# A minibinder against an archaeal histone acetyltransferase

The target is a histone acetyltransferase, or possibly one domain of it, from Halobacteria archaeon AArc-m2/3/4.

Target sequence: MARRIPIDDCQPSQLLLSAKKLRGVLEWADPDEFAPDPVLVLPAADVPRIDATAVDAPYVVIDGHTRAFVAHCCGVDTLESRIEDASDVERNALEIYAHCVEWCLEESITTPADFAGRVVSHETYLEEWVGRCHDLESVLWSEDEDERGSERGVEVGGDTDDEDGDVT

Starting minibinder: NELVEFLIKYIEEHSKDSEEWKELAKSLKKKGDSDDAKLNKLMVKIAKKMGDPVHKLNFLKAYVEFVEEEEKKKKKKKKK

Modelled complex:
Amino acid sequence: MARRIPIDDCQPSQLLLSAKKLRGVLEWADPDEFAPDPVLVLPAADVPRIDATAVDAPYVVIDGHTRAFVAHCCGVDTLESRIEDASDVERNALEIYAHCVEWCLEESITTPADFAGRVVSHETYLEEWVGRCHDLESVLWSEDEDERGSERGVEVGGDTDDEDGDVT
Amino acid sequence: NELVEFLIKYIEEHSKDSEEWKELAKSLKKKGDSDDAKLNKLMVKIAKKMGDPVHKLNFLKAYVEFVEEEEKKKKKKKKK
């Protein structure tokens, strides 16, 4: 279900942005006409253990953090968004999102604007962010469930980039 | 420290006639080195003071180039 959501109503679930991905968005971003593809969000109430009084935003971003940050920089007040149904998300992915939001709150990352100063090289992003999520997934997986938190929780957007790393 | 040098250079190139920017550059030169938490606050402050979306995106492009150049330096040092 697609709709426009105020940027300030979008709680991030990611600590870092990749410079490679940011460059990709900046290559086509027009500050006068910035209209990115919809970001993907979950209602905050559908993420496990998120207390609505602890998280002010009604939505958690699960894909499109880089686009949301650039939209903020362009002065865009609302984002085209697709609201995901939690029943379509693997249970382990929901748990990963819950921990990711907790980490963001600990770092005072509560809106896309808070990514200023949190842009790192793609290699650091993979090691420090993607690796952190994989470590968490390993812990959750070791609790002996066939369910994997990978369908929609695995670094949406980030992990699906071509891994054009050093081939030589 | 490399980030602080980049920030000072960028501010000096793009804000010749702004007193707010001149004062920011002076503060950066005096501090020299700072921890990551202070640098994050500084980046947020810089972003807020730009105000103009075109200026913000141009800053982000320059910042991305800086981040990627620093990574290239790391890769050259780690070559087997």

All structures and binding outcomes here are computer predictions, and none has been measured.

## Contacts from helices 3 and 4

Step 1 is Met43Gln, in the binder's helix 3, where the methionine rests against target Gly117. With this swap, the modelled complex seems about as tightly bound as the template, meaning the best design so far. Glutamine keeps the Gly117 contact, and binder Leu57 picks up target Leu26. Glycine offers little beyond backbone, so a flexible side chain of similar length may serve equally well, polar or not. The template keeps Met43.

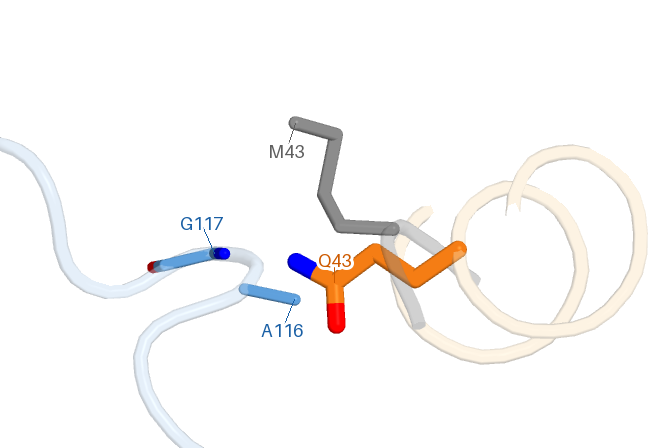
Met43Gln beside target Ala116 and Gly117, with the old side chain in gray, the new one in orange and target residues in blue. Throughout, dashed lines are the polar contacts of just the one model drawn; the text counts only contacts that most of the models share.

Step 2 is Lys56Thr/Glu68Gly, both in the binder's helix 4. Lys56 lies against target Cys73, and Glu68 forms a salt bridge with target Arg23. Predicted binding by this variant trails that of the template. Thr56 touches Cys73 and Cys74, but Gly68 makes no lasting contact. Binder Asn40, Lys48 and Leu57 gain contacts, while Val64 and Val67 leave target Ala19 and Pro53 leaves target Cys74. Losing the salt bridge and putting a flexible glycine in a helix are plausible costs, though the two swaps cannot be separated. Neither is kept.

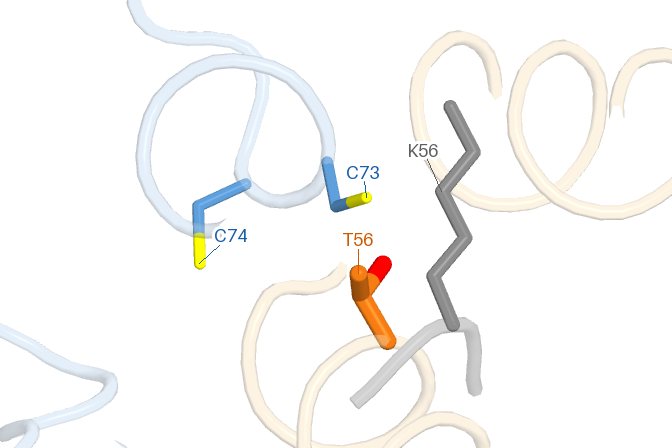
Lys56Thr with target Cys73 and Cys74.

Step 3, Lys56Trp, changes the lysine beside target Cys73 on its own. Following this swap, computed binding is essentially unaltered. The tryptophan reaches target His72 as well as Cys73. The position apparently has room for a large ring and does not depend on a positive charge, but the extra surface brings no evident gain. Lys56 stays.

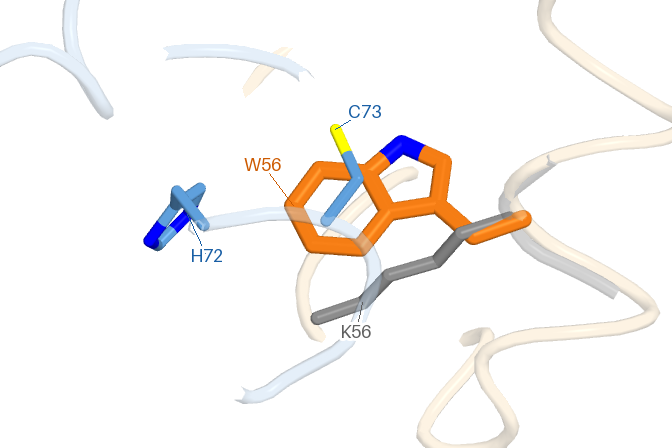
Lys56Trp with target His72 and Cys73.

Step 4 is Leu60Phe/Val67Asn. Binder Leu60 sits against target Leu26, Phe69 and Cys73, while Val67, two turns along helix 4, meets target Ala19, Val120 and Ser121. The prediction for the pair is no real change from the template. Phe60 trades Leu26 for Ala116, and Asn67 only grazes Ala19 and the target's Val119–Ser121 loop. Binder Val44 gains target Asp114, and Glu71 loses its packing against target Glu123. Both swaps may be harmless, or one may offset the other. The template is unchanged.

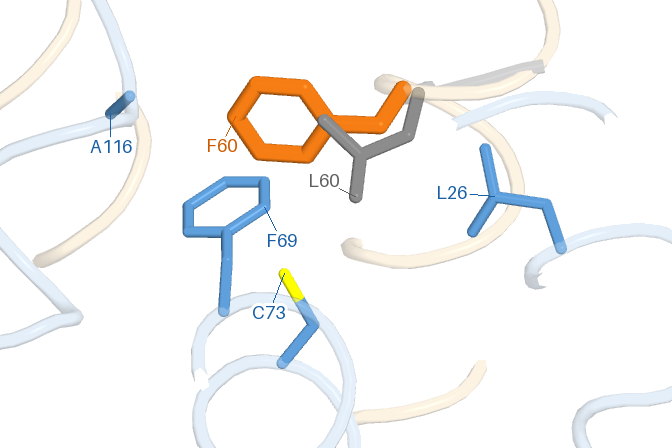
Leu60Phe with target Leu26, Phe69, Cys73 and Ala116.

Step 5 is Asn40Gln, at a helix 3 residue of the binder that just brushes target Ala116, Gly117 and Arg118. This swap tends to leave predicted binding where it was. The longer side chain settles against Gly117 and hydrogen bonds to its backbone. Such a bond may gain little because it replaces bonds that both partners could make with water. Asn40 remains in the template.

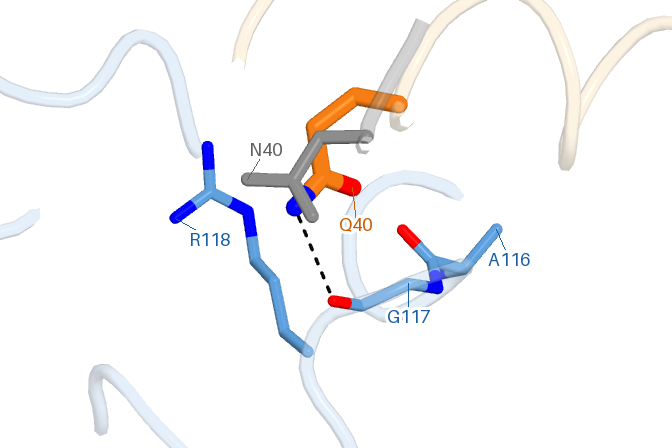
Asn40Gln with target Ala116, Gly117 and Arg118.

## Along the face of helix 4

Step 6 is Val64Ile. The binder's valine nestles against Ala19, Leu22 and Arg23 on a target helix. With isoleucine there, the modelled complex seems more loosely bound. Ile64 retains Leu22 and Arg23 but loses Ala19. Binder Val67 also comes away from Ala19, and Glu71 from target Glu123. The likely explanation is a close fit, in which even one added carbon nudges the helices apart. Val64 stays.

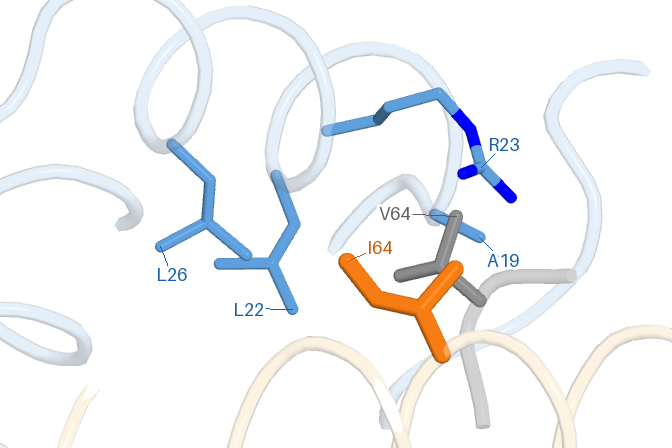
Val64Ile with target Ala19, Leu22, Arg23 and Leu26.

Step 7, Val67Ser, replaces the binder valine that spans target Ala19, Val120 and Ser121. Predicted binding falls far behind that of the template. The variant has no reliable placement on the target, so its contacts cannot be read. Serine is smaller and more polar than valine and may leave this patch unfilled. Polarity alone is a doubtful explanation, since asparagine was tolerated in step 4, although it is bulkier than serine and came with Phe60. Val67 is retained.

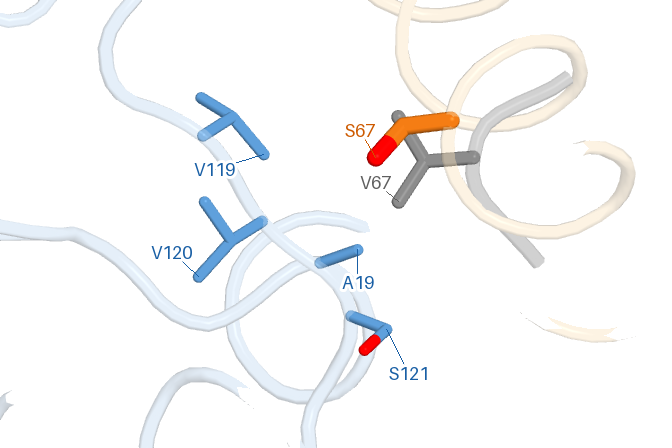
Val67Ser with target Ala19, Val119, Val120 and Ser121.

Step 8 is Leu57Glu/Lys75Gln. Binder Leu57 leans on target Pro31 and Cys74, while Lys75, toward the far end of helix 4, hardly reaches target Glu123. Following these swaps, computed binding is sharply reduced, and no dependable arrangement of the complex emerges. A carboxylate would be poorly accommodated on the nonpolar surface that leucine covered. The pair also adds net negative charge against an acidic target. Either swap could contribute, and both are dropped.

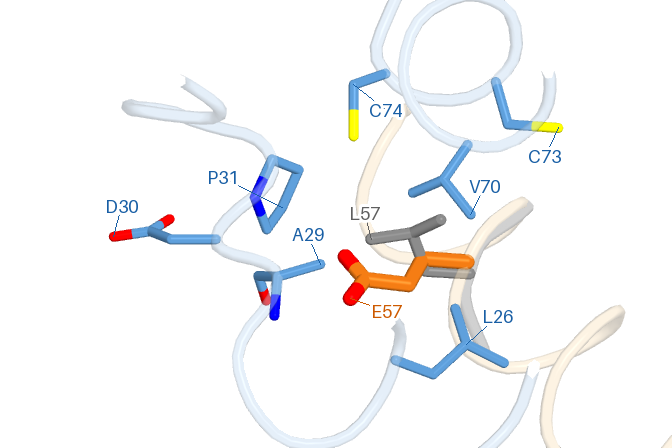
Leu57Glu, with the variant overlaid on the earlier design's pose, near target Leu26, Pro31, Val70, Cys73 and Cys74.

Step 9, Val64Arg, returns to the binder valine against target Ala19, Leu22 and Arg23. The predicted result is a large regression from the template, with the binder's position left uncertain. If isoleucine already crowds this site, arginine should be much harder to fit. It would also bring a positive charge to a largely nonpolar spot near target Arg23. The template keeps its valine.

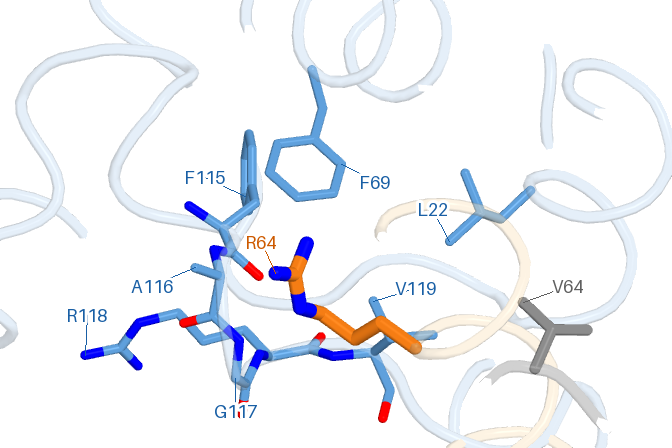
Val64Arg, with the variant overlaid on the earlier design's pose, near target Leu22, Phe69 and the stretch from Phe115 to Val119.

Step 10 is Leu57Tyr, a lone swap of the binder leucine on target Pro31 and Cys74. It tends to worsen predicted binding greatly, and the variant finds no trustworthy docking position. Tyrosine has plenty of nonpolar surface, but its long, rigid ring and hydroxyl may not fit where leucine does. Together with step 8, this suggests a site suited to a medium-sized aliphatic side chain. Leu57 stays.

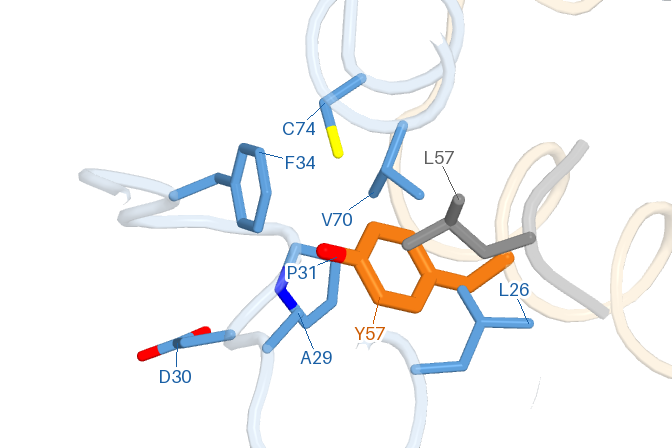
Leu57Tyr with target Leu26, Ala29, Asp30, Pro31, Phe34, Val70 and Cys74.

Step 11 is Glu71Leu. The binder's glutamate hydrogen bonds to target Ser121 and lies against both that serine and Glu123, close to the latter's negative charge. With leucine, the modelled complex seems far more loosely bound, and its geometry is no longer well defined. The swap removes a possible repulsion, but leucine's side chain cannot hydrogen bond. The bond to Ser121, or simply a polar group in these polar surroundings, probably matters more than the nearby like charge. Glu71 is retained.

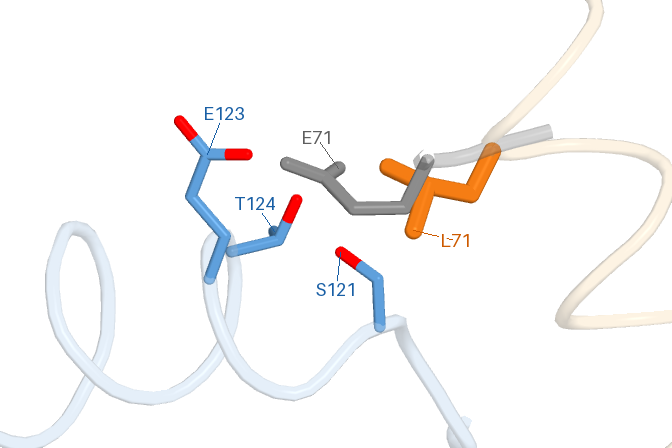
Glu71Leu with target Ser121, Glu123 and Thr124.

## Helices 3 and 4 and the loop between them

Step 12 is Asn40Arg/Leu60Val. Binder Asn40 skims target Ala116, Gly117 and Arg118, and Leu60 contacts target Leu26, Phe69 and Cys73. Predicted binding by this variant surpasses that of the template. Arg40 lies along Gly117 and Arg118, despite sharing the latter's charge. Val60 keeps Leu26 and Phe69 and exchanges Cys73 for Leu22. Binder Tyr63 now reaches target Gly117, and Glu68 reaches target Ala19.

A shorter side chain at position 60 may let helix 4 seat differently, while arginine's long stem may add packing. Neither swap is tested alone, so the credit belongs to the pair. Both enter the template.

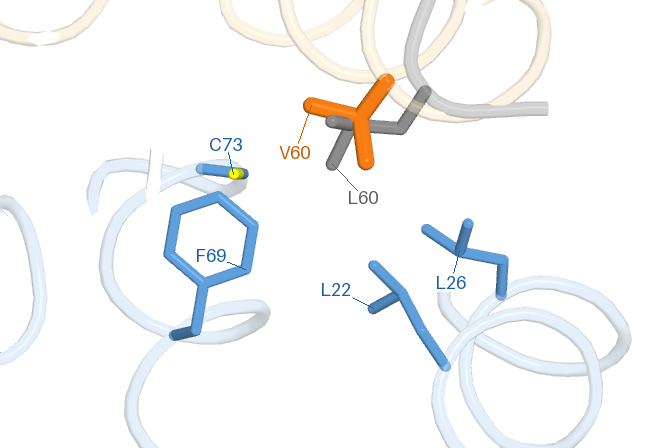
Leu60Val with target Leu22, Leu26, Phe69 and Cys73.

Step 13 is Tyr63Leu, at a helix 4 residue of the binder that now touches target Gly117 and Val119. Following this swap, computed binding is enhanced. Leucine keeps Val119 and gives up Gly117, so added contact does not explain the gain. A compact aliphatic side chain may match the valine better than a bulky ring does, and leucine also favors a helix. Leu63 is carried forward.

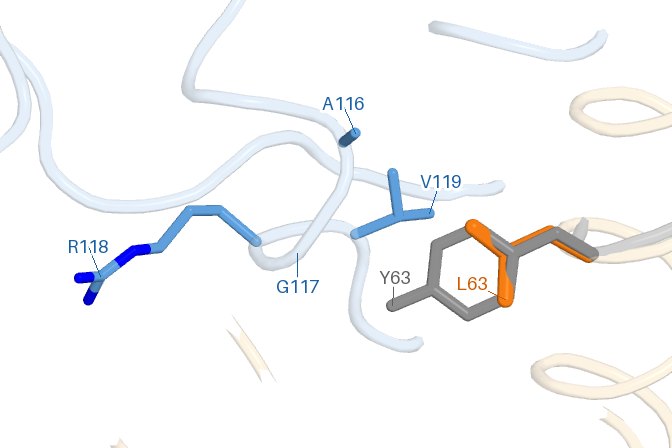
Tyr63Leu with target Ala116, Gly117, Arg118 and Val119.

Step 14 is Val44Tyr/Val64Lys. In the current template, binder Val44 on helix 3 meets target Asp114, and Val64 meets target Ala19 and Leu22. The prediction is a steep regression, with no credible bound arrangement to inspect. Lysine is long and charged, so the result is consistent with the crowding inferred at position 64 in steps 6 and 9. The effect of Tyr44 by itself is unknown. Both valines stay.

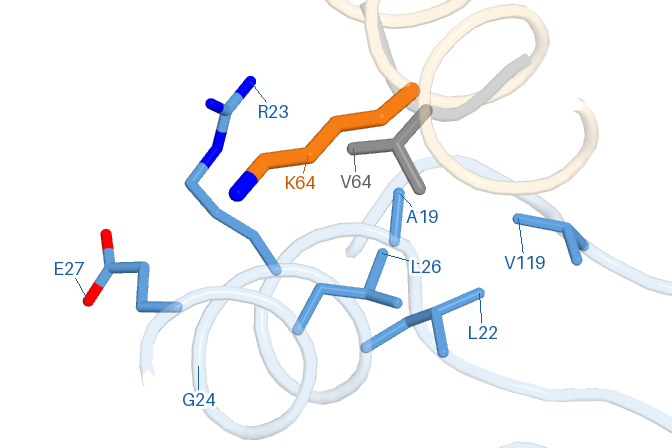
Val64Lys, with the variant overlaid on the earlier design's pose, near target Ala19, Leu22, Arg23, Leu26 and Val119.

Step 15 is Pro53Gly, in the binder loop leading into helix 4, where the proline rests on target Cys74. This swap tends to improve predicted binding. Gly53 makes a backbone-to-backbone hydrogen bond with target Cys73. Nearby, binder Asp52 comes against target Gly75, and Lys56 hydrogen bonds to target His72. Glycine has the backbone NH that proline lacks and is much more flexible, which probably lets the loop settle against the end of this target helix. Gly53 joins the template.

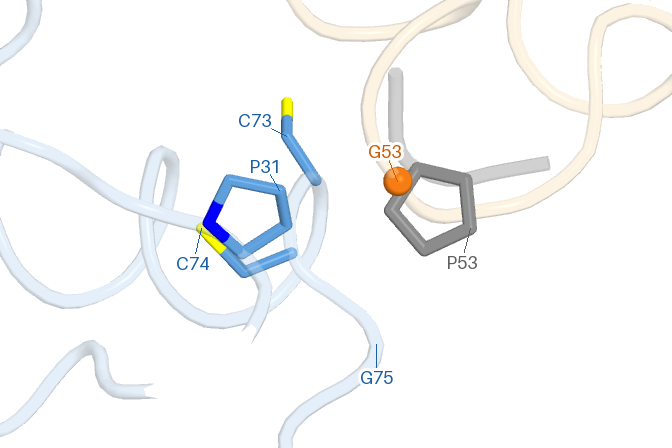
Pro53Gly with target Pro31, Cys73, Cys74 and Gly75.

## The whole interface

The best design overall is Asn40Arg/Pro53Gly/Leu60Val/Tyr63Leu. It is predicted to bind far better than the starting minibinder, and its interface is modelled with confidence.

Final sequence: NELVEFLIKYIEEHSKDSEEWKELAKSLKKKGDSDDAKLRKLMVKIAKKMGDGVHKLNFVKALVEFVEEEEKKKKKKKKK

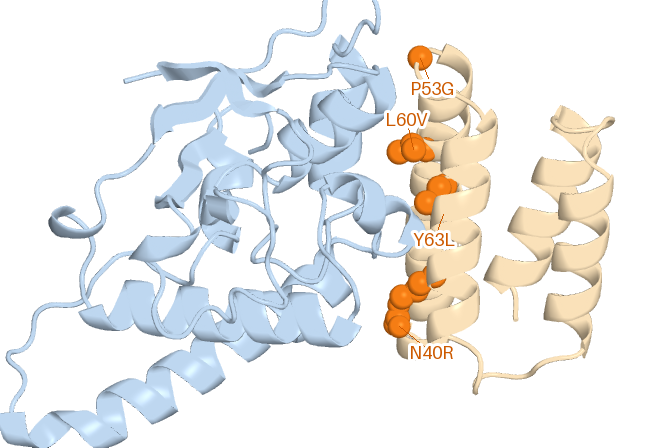
The final complex, with the target in pale blue, the binder in pale orange and the side chains that differ from the start as orange spheres.

## What this target wants

The predictions favor a row of small to medium aliphatic side chains along the binder's helix 4. Leu57 covers target Pro31, Cys73 and Cys74, and Val60 meets Leu22, Leu26 and Phe69. Leu63 rests on target Val119, Val64 fits against Ala19, Leu22 and Arg23, and Val67 spans Ala19 and the Val119–Ser121 loop. Position 64 looks especially strict, since every variant with a larger residue there fares worse.

Beside this row, the predictions favor keeping polar partners. Binder Glu71 hydrogen bonds to target Ser121, and Glu68 forms a salt bridge with target Arg23. In the final design, binder Lys75 also pairs with target Glu123, though neither salt bridge is tested in isolation. At the other end, a glycine at position 53 is favored, with its backbone bonded to target Cys73. Binder Arg40, against target Gly117 and Arg118, is supported only together with Val60. Positions 43 and 56 look more forgiving, accepting glutamine and tryptophan respectively.

The predictions argue against added bulk or charge at position 64, tyrosine at 57, serine at 67 and leucine at 71. Glutamate at 57 and glycine at 68 are also suspect, though each appears only with a second swap. Across these steps, the modelled binding appears to depend more on how well a side chain fits than on how much of the target it touches.